# Reading a minibinder's interface with a staphylococcal AP2/ERF domain protein

The target was an AP2/ERF domain-containing protein from Staphylococcus, possibly a single domain of it.

Target sequence: MKKIYIENIDDYILVDDEDFERVNFYKWHKSYAHDTQRFLAQILGKKTALPVFILNNQYAYQKVKNNDFTRGNLGADKHSFRYRAPQKNSSSKYKGVSYDSKHNKWVASIYAEGEKKYLGRFVDEKECAKAYNKAVQKYWGGDGYLNDV

Starting minibinder, 71 residues: SRRRNRRIMALYAADYFAIRRHAPGDRDMIRRFLLAIARPVREQPQFRAALEEHRGEGFAEEDTRIVREAL

Folding the sequences together gives this model.
């Protein structure tokens, strides 16, 4: 495990010994956006995230958001968005559910097969949450976040 | 493990050829990359094998010589 010092801060990241030379060849900088720190470099004219570079995988991510970029703290998952919980500032605590104030109804939707699928409108917010869970079963075989209903 | 090491050496070889393709006349960047690779990477047989495996019709004798001279 080796340290690489970051250009725009007085700090460092940790990498595995075998990844050190290829990571250290480029200049990495810390960027802070959407309440999340990221480590980025310009690599051959392309802005590249550090996990993506280490794994050579566009779906690479850091398991714990810290300065540890050893392979034990890295994963890759094409479908990581399926497991993401509802966002804090959403109109509903349920994933895939939003309020349509124009029609005074809750709307259920899911991103599947490359597009947004409308699952229905309901007076009852929990019925939307159940509709989302059915869609997770339909499109992904239950392999995603499920609402607690 | 030997499988993990082979995979990582293939990434170093891919990095080399990505630099070569992006700036084909920039011999200084190619040399800086090869010099920056510490002896534990540069002298590994798996790295040399990975370079040869990424060799295409456009992999010139000059590229082979640069790799040999750096190793």
């Amino acid at each position: 495990m080796k340290k690489i010092y970051i250009e725009n801060i007085d700090d460092y990241i940790l990498v595995d010994d075998e990844d050190f030379e290829r990571v250290n060849f480029y200049k990495w900088h810390k960027s802070y956006a959407h309440d999340t720190q990221r480590f980025l470099a310009q690599i051959l004219g392309k802005k590249t995230a550090l996990p993506v570079f280490i794994l050579n995988n566009q779906y690479a991510y850091q398991k714990v958001k810290n300065n540890d970029f050893t392979r034990g703290n890295l994963g890759a998952d094409k479908h990581s968005f399926r497991y993401r919980a509802p966002q804090k500032n959403s109109s509903s605590k349920y994933k895939g559910v939003s309020y349509d104030s124009k029609h005074n109804k809750w709307v259920a939707s899911i991103y599947a097969e490359g597009e947004k699928k409308y699952l229905g409108r309901f007076v009852d917010e929990k019925e939307c949450a159940k509709a989302y869970n059915k869609a997770v079963q339909k499109y992904w075989g239950g392999d995603g976040y499920l609402n607690d209903v | 493990s030997r499988r993990r090491n082979r995979r990582i050496m293939a990434l170093y070889a891919a990095d080399y050829f990505a630099i070569r393709r992006h700036a084909p006349g920039d011999r200084d960047m190619i040399r800086r990359f090869l010099l920056a690779i510490a002896r534990p990477v540069r002298e590994q047989p798996q790295f040399r094998a990975a370079l040869e495996e990424h060799r295409g019709e456009g992999f010139a004798e000059e590229d082979t010589r640069i790799v040999r001279e750096a190793l």

The site centered on a helical stretch of the target bearing acidic Glu18 and Glu21, basic Arg22 and aromatic Phe25, with Leu44, Asn56 and Arg71 in nearby loops. The starting binder met it with helices 1 and 2.

All structures and binding outcomes here were computer predictions, not measurements. Each round mutated the reference, meaning the best binder so far, and was compared with it.

## Round 1: Y12K+A38N

Y12K+A38N likely disfavored complex formation, by a large margin. In binder helix 1, Tyr12 had hydrogen-bonded to the backbone of target Glu18, Glu21 and Arg22 while resting against the last two. Ala38, in helix 2, had touched target Glu21. The variant had no reliable pose. Losing the aromatic ring may have mattered, but the mutations could not be judged separately.

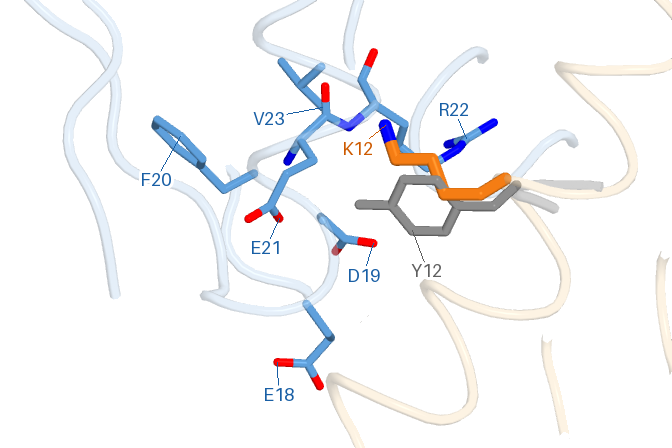
Y12K overlaid on the reference pose near target Glu18, Glu21 and Arg22, with the old side chain gray, the new one orange and target residues blue. Only one of the repeated predictions is pictured each time, with dashes for its possible hydrogen bonds; the text goes by what most predictions agree on, which may be fewer bonds.

## Round 2: D15G

For the binder carrying D15G, predicted association was strongly disfavored relative to the reference. Asp15, in helix 1, had formed a salt bridge with target Arg22. Glycine removes that charge and tends to loosen helices, either of which could explain why no convincing complex emerged.

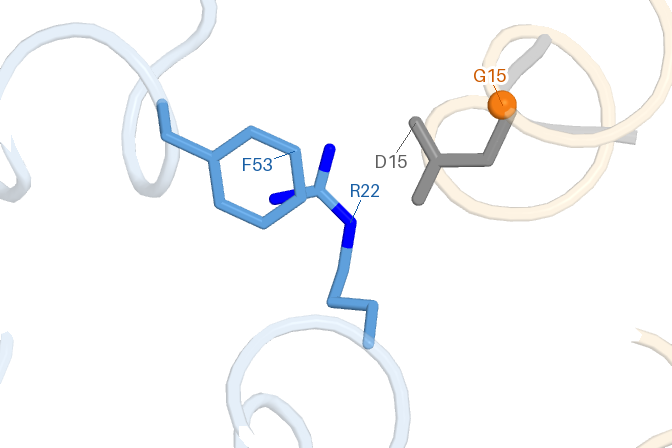
D15G overlaid on the reference pose, with target Arg22 and Phe53.

## Round 3: I8D

When binding was modelled for I8D, the result was a large loss. Ile8, in helix 1, had lain against target Glu18. The variant's placement was uncertain, but a carboxylate beside that glutamate would plausibly be repelled.

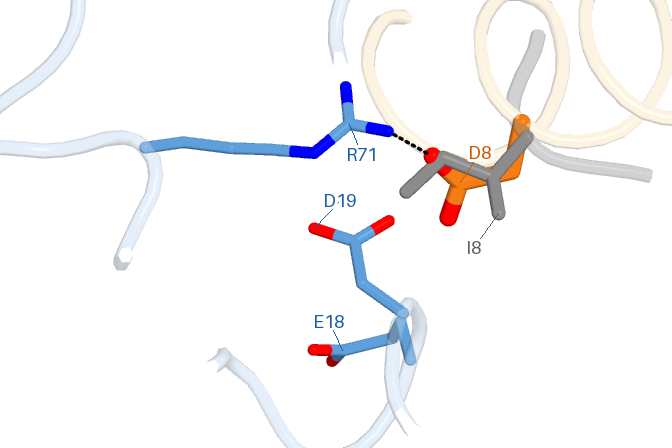
I8D with target Glu18, Asp19 and Arg71.

## Round 4: R32I

R32I likely made complex formation much less favorable. Arg32, in helix 2, had leaned on target Phe25, and no trustworthy pose remained without it. A long, flexible arginine can lie along an aromatic ring, which a short, branched isoleucine may have been unable to do.

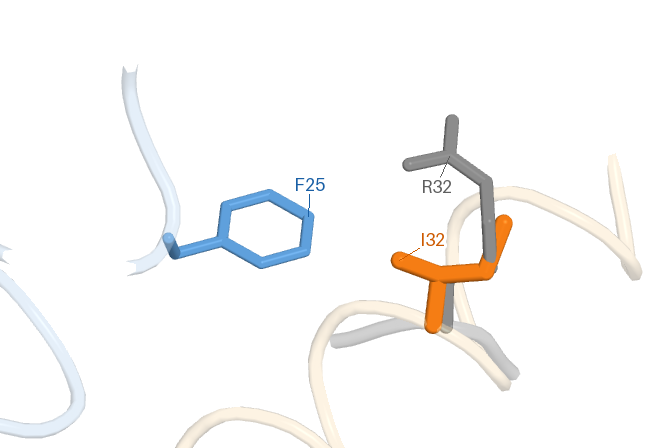
R32I overlaid on the reference pose, with target Phe25.

## Round 5: L11G

With L11G, computed association fell far below that of the reference. Leu11, in helix 1, had nestled against target Arg22 and Asn56. The variant could not be placed with confidence. Glycine presumably gave up that packing and may also have weakened the helix.

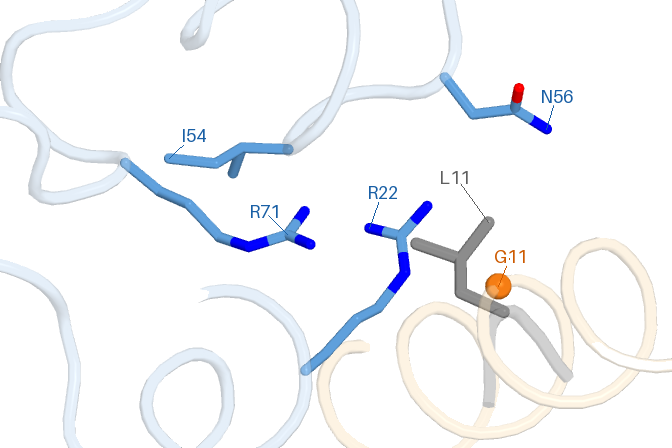
L11G with target Arg22, Ile54, Asn56 and Arg71.

## Round 6: L11V+M29F

Modelling the binding of L11V+M29F gave a clear loss. Valine shortened the side chain facing target Arg22 and Asn56, while phenylalanine put a rigid ring in helix 2, where Met29 had contacted target Phe25 and Leu44. No dependable pose resulted. Together with round 5, this suggested that position 11 needed leucine's reach, although M29F could also have been responsible.

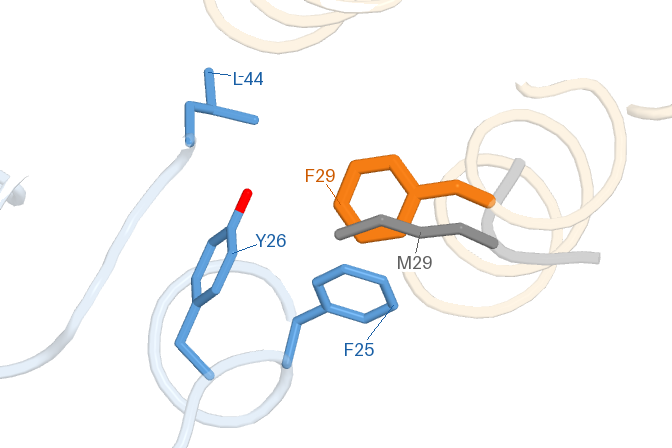
M29F with target Phe25, Tyr26 and Leu44.

## Round 7: A36V

A36V was predicted to disfavor complex formation heavily. Ala36, in helix 2, had sat against target Phe25. The variant's pose was unresolved, but valine's extra methyl groups may have crowded a spot that suited only a small side chain.

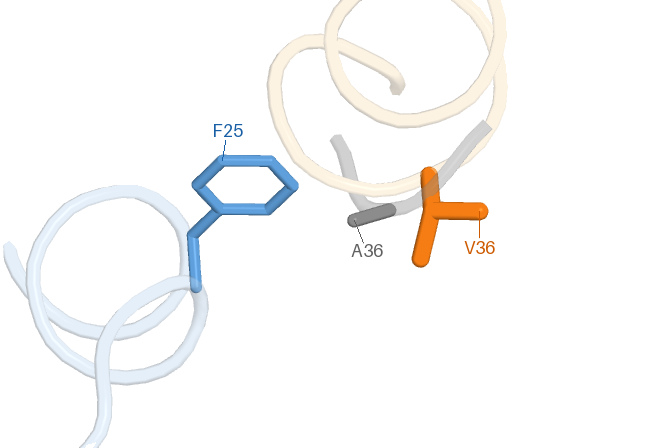
A36V overlaid on the reference pose, with target Phe25.

## Round 8: D15Y

For the D15Y binder, expected association was far weaker than for the reference, again without a credible pose. Neither tiny glycine nor bulky tyrosine could replace Asp15, which pointed to their shared defect: no negative charge to pair with target Arg22. The starting design was still the reference.

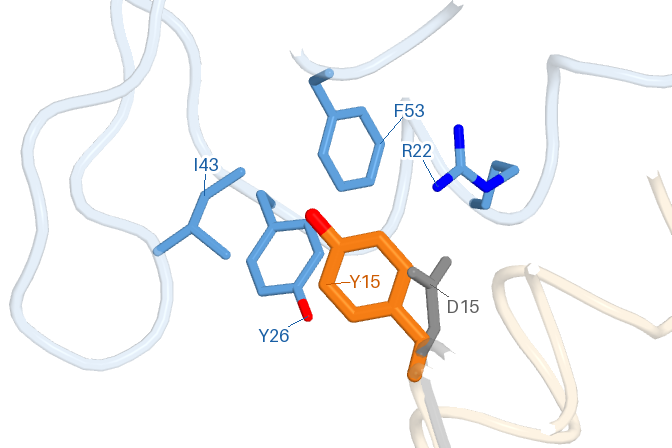
D15Y overlaid on the reference pose, with target Arg22, Tyr26, Ile43 and Phe53.

## Round 9: M29L+R55L

Binding computed for M29L+R55L showed a large gain, and this variant became the reference. Binder Leu29 kept methionine's contact with target Phe25 but not with Leu44. Position 55, in helix 3, had no persistent target contact before or after.

Elsewhere, binder Asp15 now touched target Phe53, binder Glu43 formed a salt bridge with target Lys2, and binder Phe47 met target Glu18. Binder Arg4 lost its salt bridge to target Asp16. The binder may have settled differently on the site, but neither mutation could be credited alone.

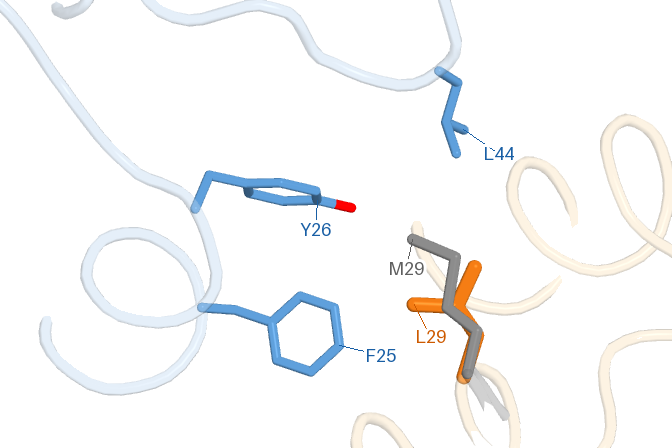
M29L with target Phe25, Tyr26 and Leu44.

## Round 10: Y12H+I19L

Y12H+I19L likely hindered complex formation severely. In the reference, binder Tyr12 hydrogen-bonded to the backbone of target Glu18 and Arg22 and lay against Glu21 and Arg22, while Ile19, also in helix 1, touched target Leu44. The variant yielded no reliable arrangement. Histidine, like lysine earlier, may have been unable to reproduce tyrosine's fit, though both were tested alongside a second mutation.

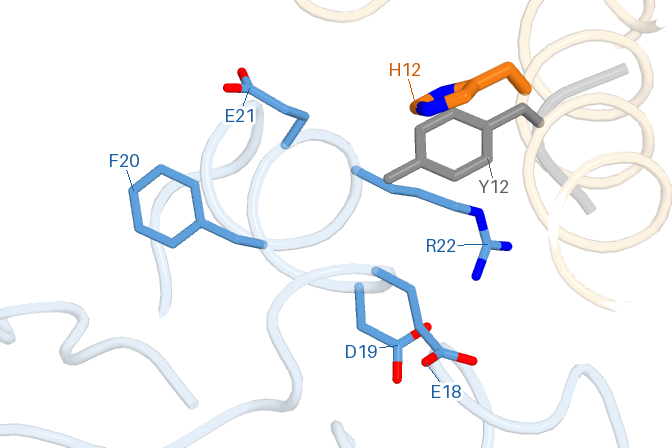
Y12H with target Glu18, Glu21 and Arg22.

## Round 11: P40L

For the binder carrying P40L, predicted association was clearly favored over the reference, and the mutation was carried forward. Pro40, in helix 2, had contacted target Glu21, whereas Leu40 packed against Glu18. Binder Gln44, in the following loop, also gained packing and a backbone hydrogen bond with target Asp17. Leucine's longer reach and release from proline's backbone constraint may both have helped.

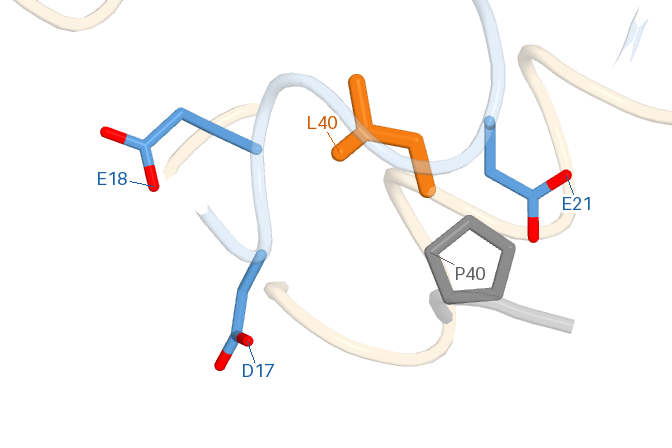
P40L with target Asp17, Glu18 and Glu21.

## Round 12: I8T+A10N

Modelled binding of I8T+A10N was about level with the reference, which was retained. Binder Thr8 still packed against target Glu18 and added hydrogen bonds to it and to Arg71. Position 10, also in helix 1, made no lasting target contact either way, and binder Arg4 regained its salt bridge with target Asp16. The extra bonds brought no evident benefit, perhaps because such polar groups are already well served by water.

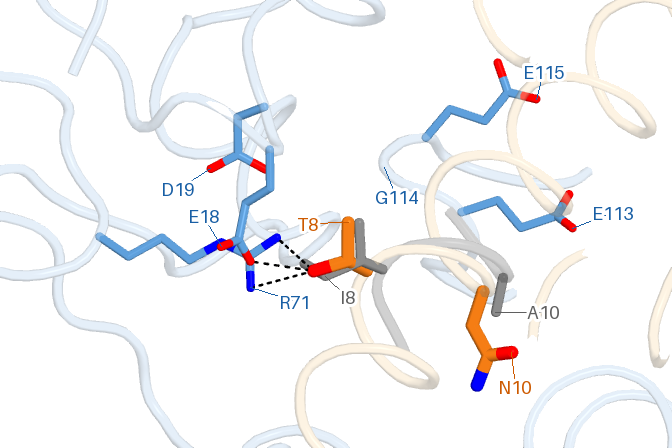
I8T+A10N with target Glu18, Asp19, Arg71 and Glu113 to Glu115.

## Round 13: I8R

I8R likely left complex formation essentially unaffected and was not kept. Binder Arg8 preserved the packing against target Glu18 and added a salt bridge to it, but also pressed against positively charged target Arg71. Attraction and repulsion may have cancelled.

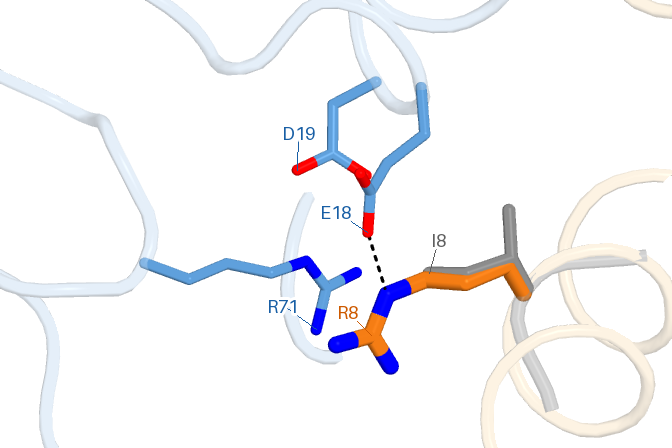
I8R with target Glu18, Asp19 and Arg71.

## Round 14: I8V

With I8V, expected association was on par with the reference, so Ile8 stayed. The smaller valine still reached target Glu18. Position 8 thus seemed to tolerate varied sizes and polarities, leaving negative charge as a plausible cause of the loss with aspartate, although that was tested on an earlier reference.

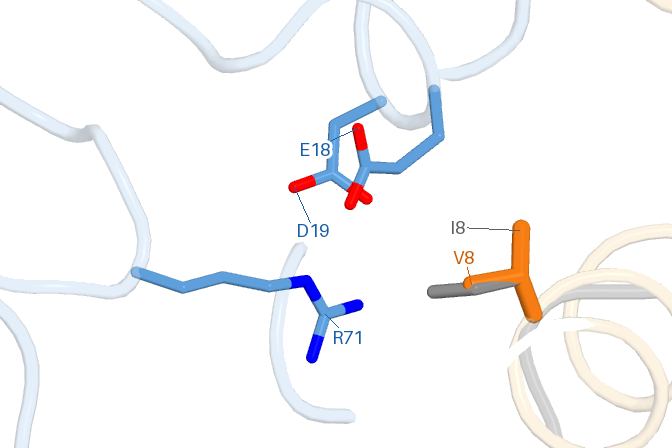
I8V with target Glu18, Asp19 and Arg71.

## Round 15: F33L

The binding prediction for F33L came out roughly even, and the reference stood. Phe33, in helix 2, had touched target Arg22 and Phe25, while leucine kept only Phe25. That residue also gained packing from binder Ile19 and a backbone hydrogen bond from binder Arg32, which may have compensated.

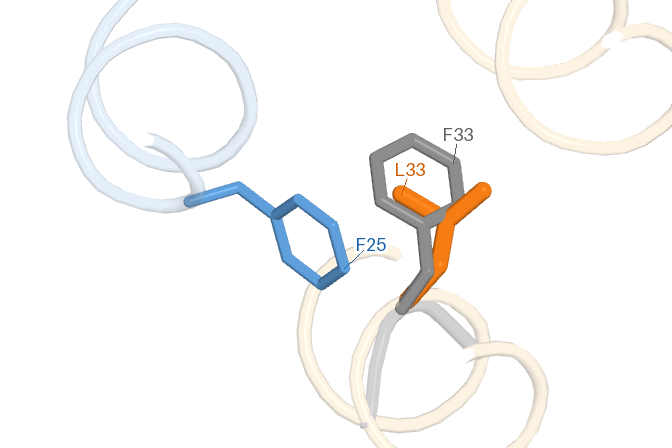
F33L with target Phe25, the old binder overlaid on the new pose.

## Round 16: R39N

R39N likely made little difference to complex formation and was not adopted. Arg39, in helix 2, had both packed against target Glu21 and formed a salt bridge with it. Asparagine retained only the packing, suggesting that this charge pair contributed little.

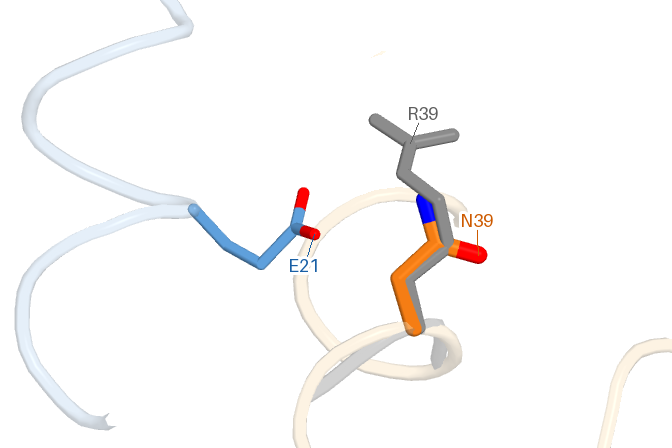
R39N with target Glu21.

## The best design

The best design came from round 11 and carried M29L+R55L+P40L. Its predicted binding was far better than the starting design's, and its interface was modelled with confidence.

Final sequence: SRRRNRRIMALYAADYFAIRRHAPGDRDLIRRFLLAIARLVREQPQFRAALEEHLGEGFAEEDTRIVREAL

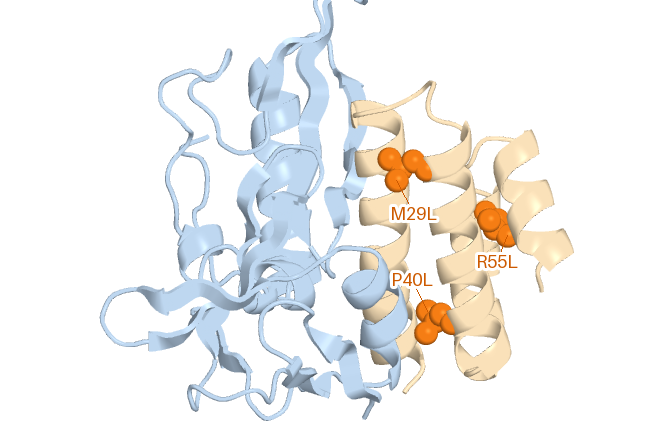
The whole final complex, with the target pale blue, the binder pale orange and side chains that differ from the start as orange spheres.

## What the target wants from a binder

In binder helix 1, the predictions favored leucine at 11 against target Arg22 and Asn56, and aspartate at 15 paired with Arg22. They also supported tyrosine at 12 for packing and backbone hydrogen bonds, though only through double mutants. Position 8 accepted hydrophobic, polar or basic side chains beside target Glu18.

In binder helix 2, they favored surrounding target Phe25 with a long arginine at 32, a small alanine at 36 and phenylalanine or leucine at 33. Leucine at 29 was favored in combination with leucine at 55, which lay outside the interface. Leucine at 40 was preferred to proline and came with contacts extending to target Asp17.

The predictions argued against an acid at binder position 8, glycine at 11, loss of the charge at 15, and the β-branched replacements tried at 32 and 36. Adding polar bonds at 8 or removing the salt bridge at 39 changed little, so they favored preserving the close fit around target Arg22 and Phe25 over simply accumulating contacts.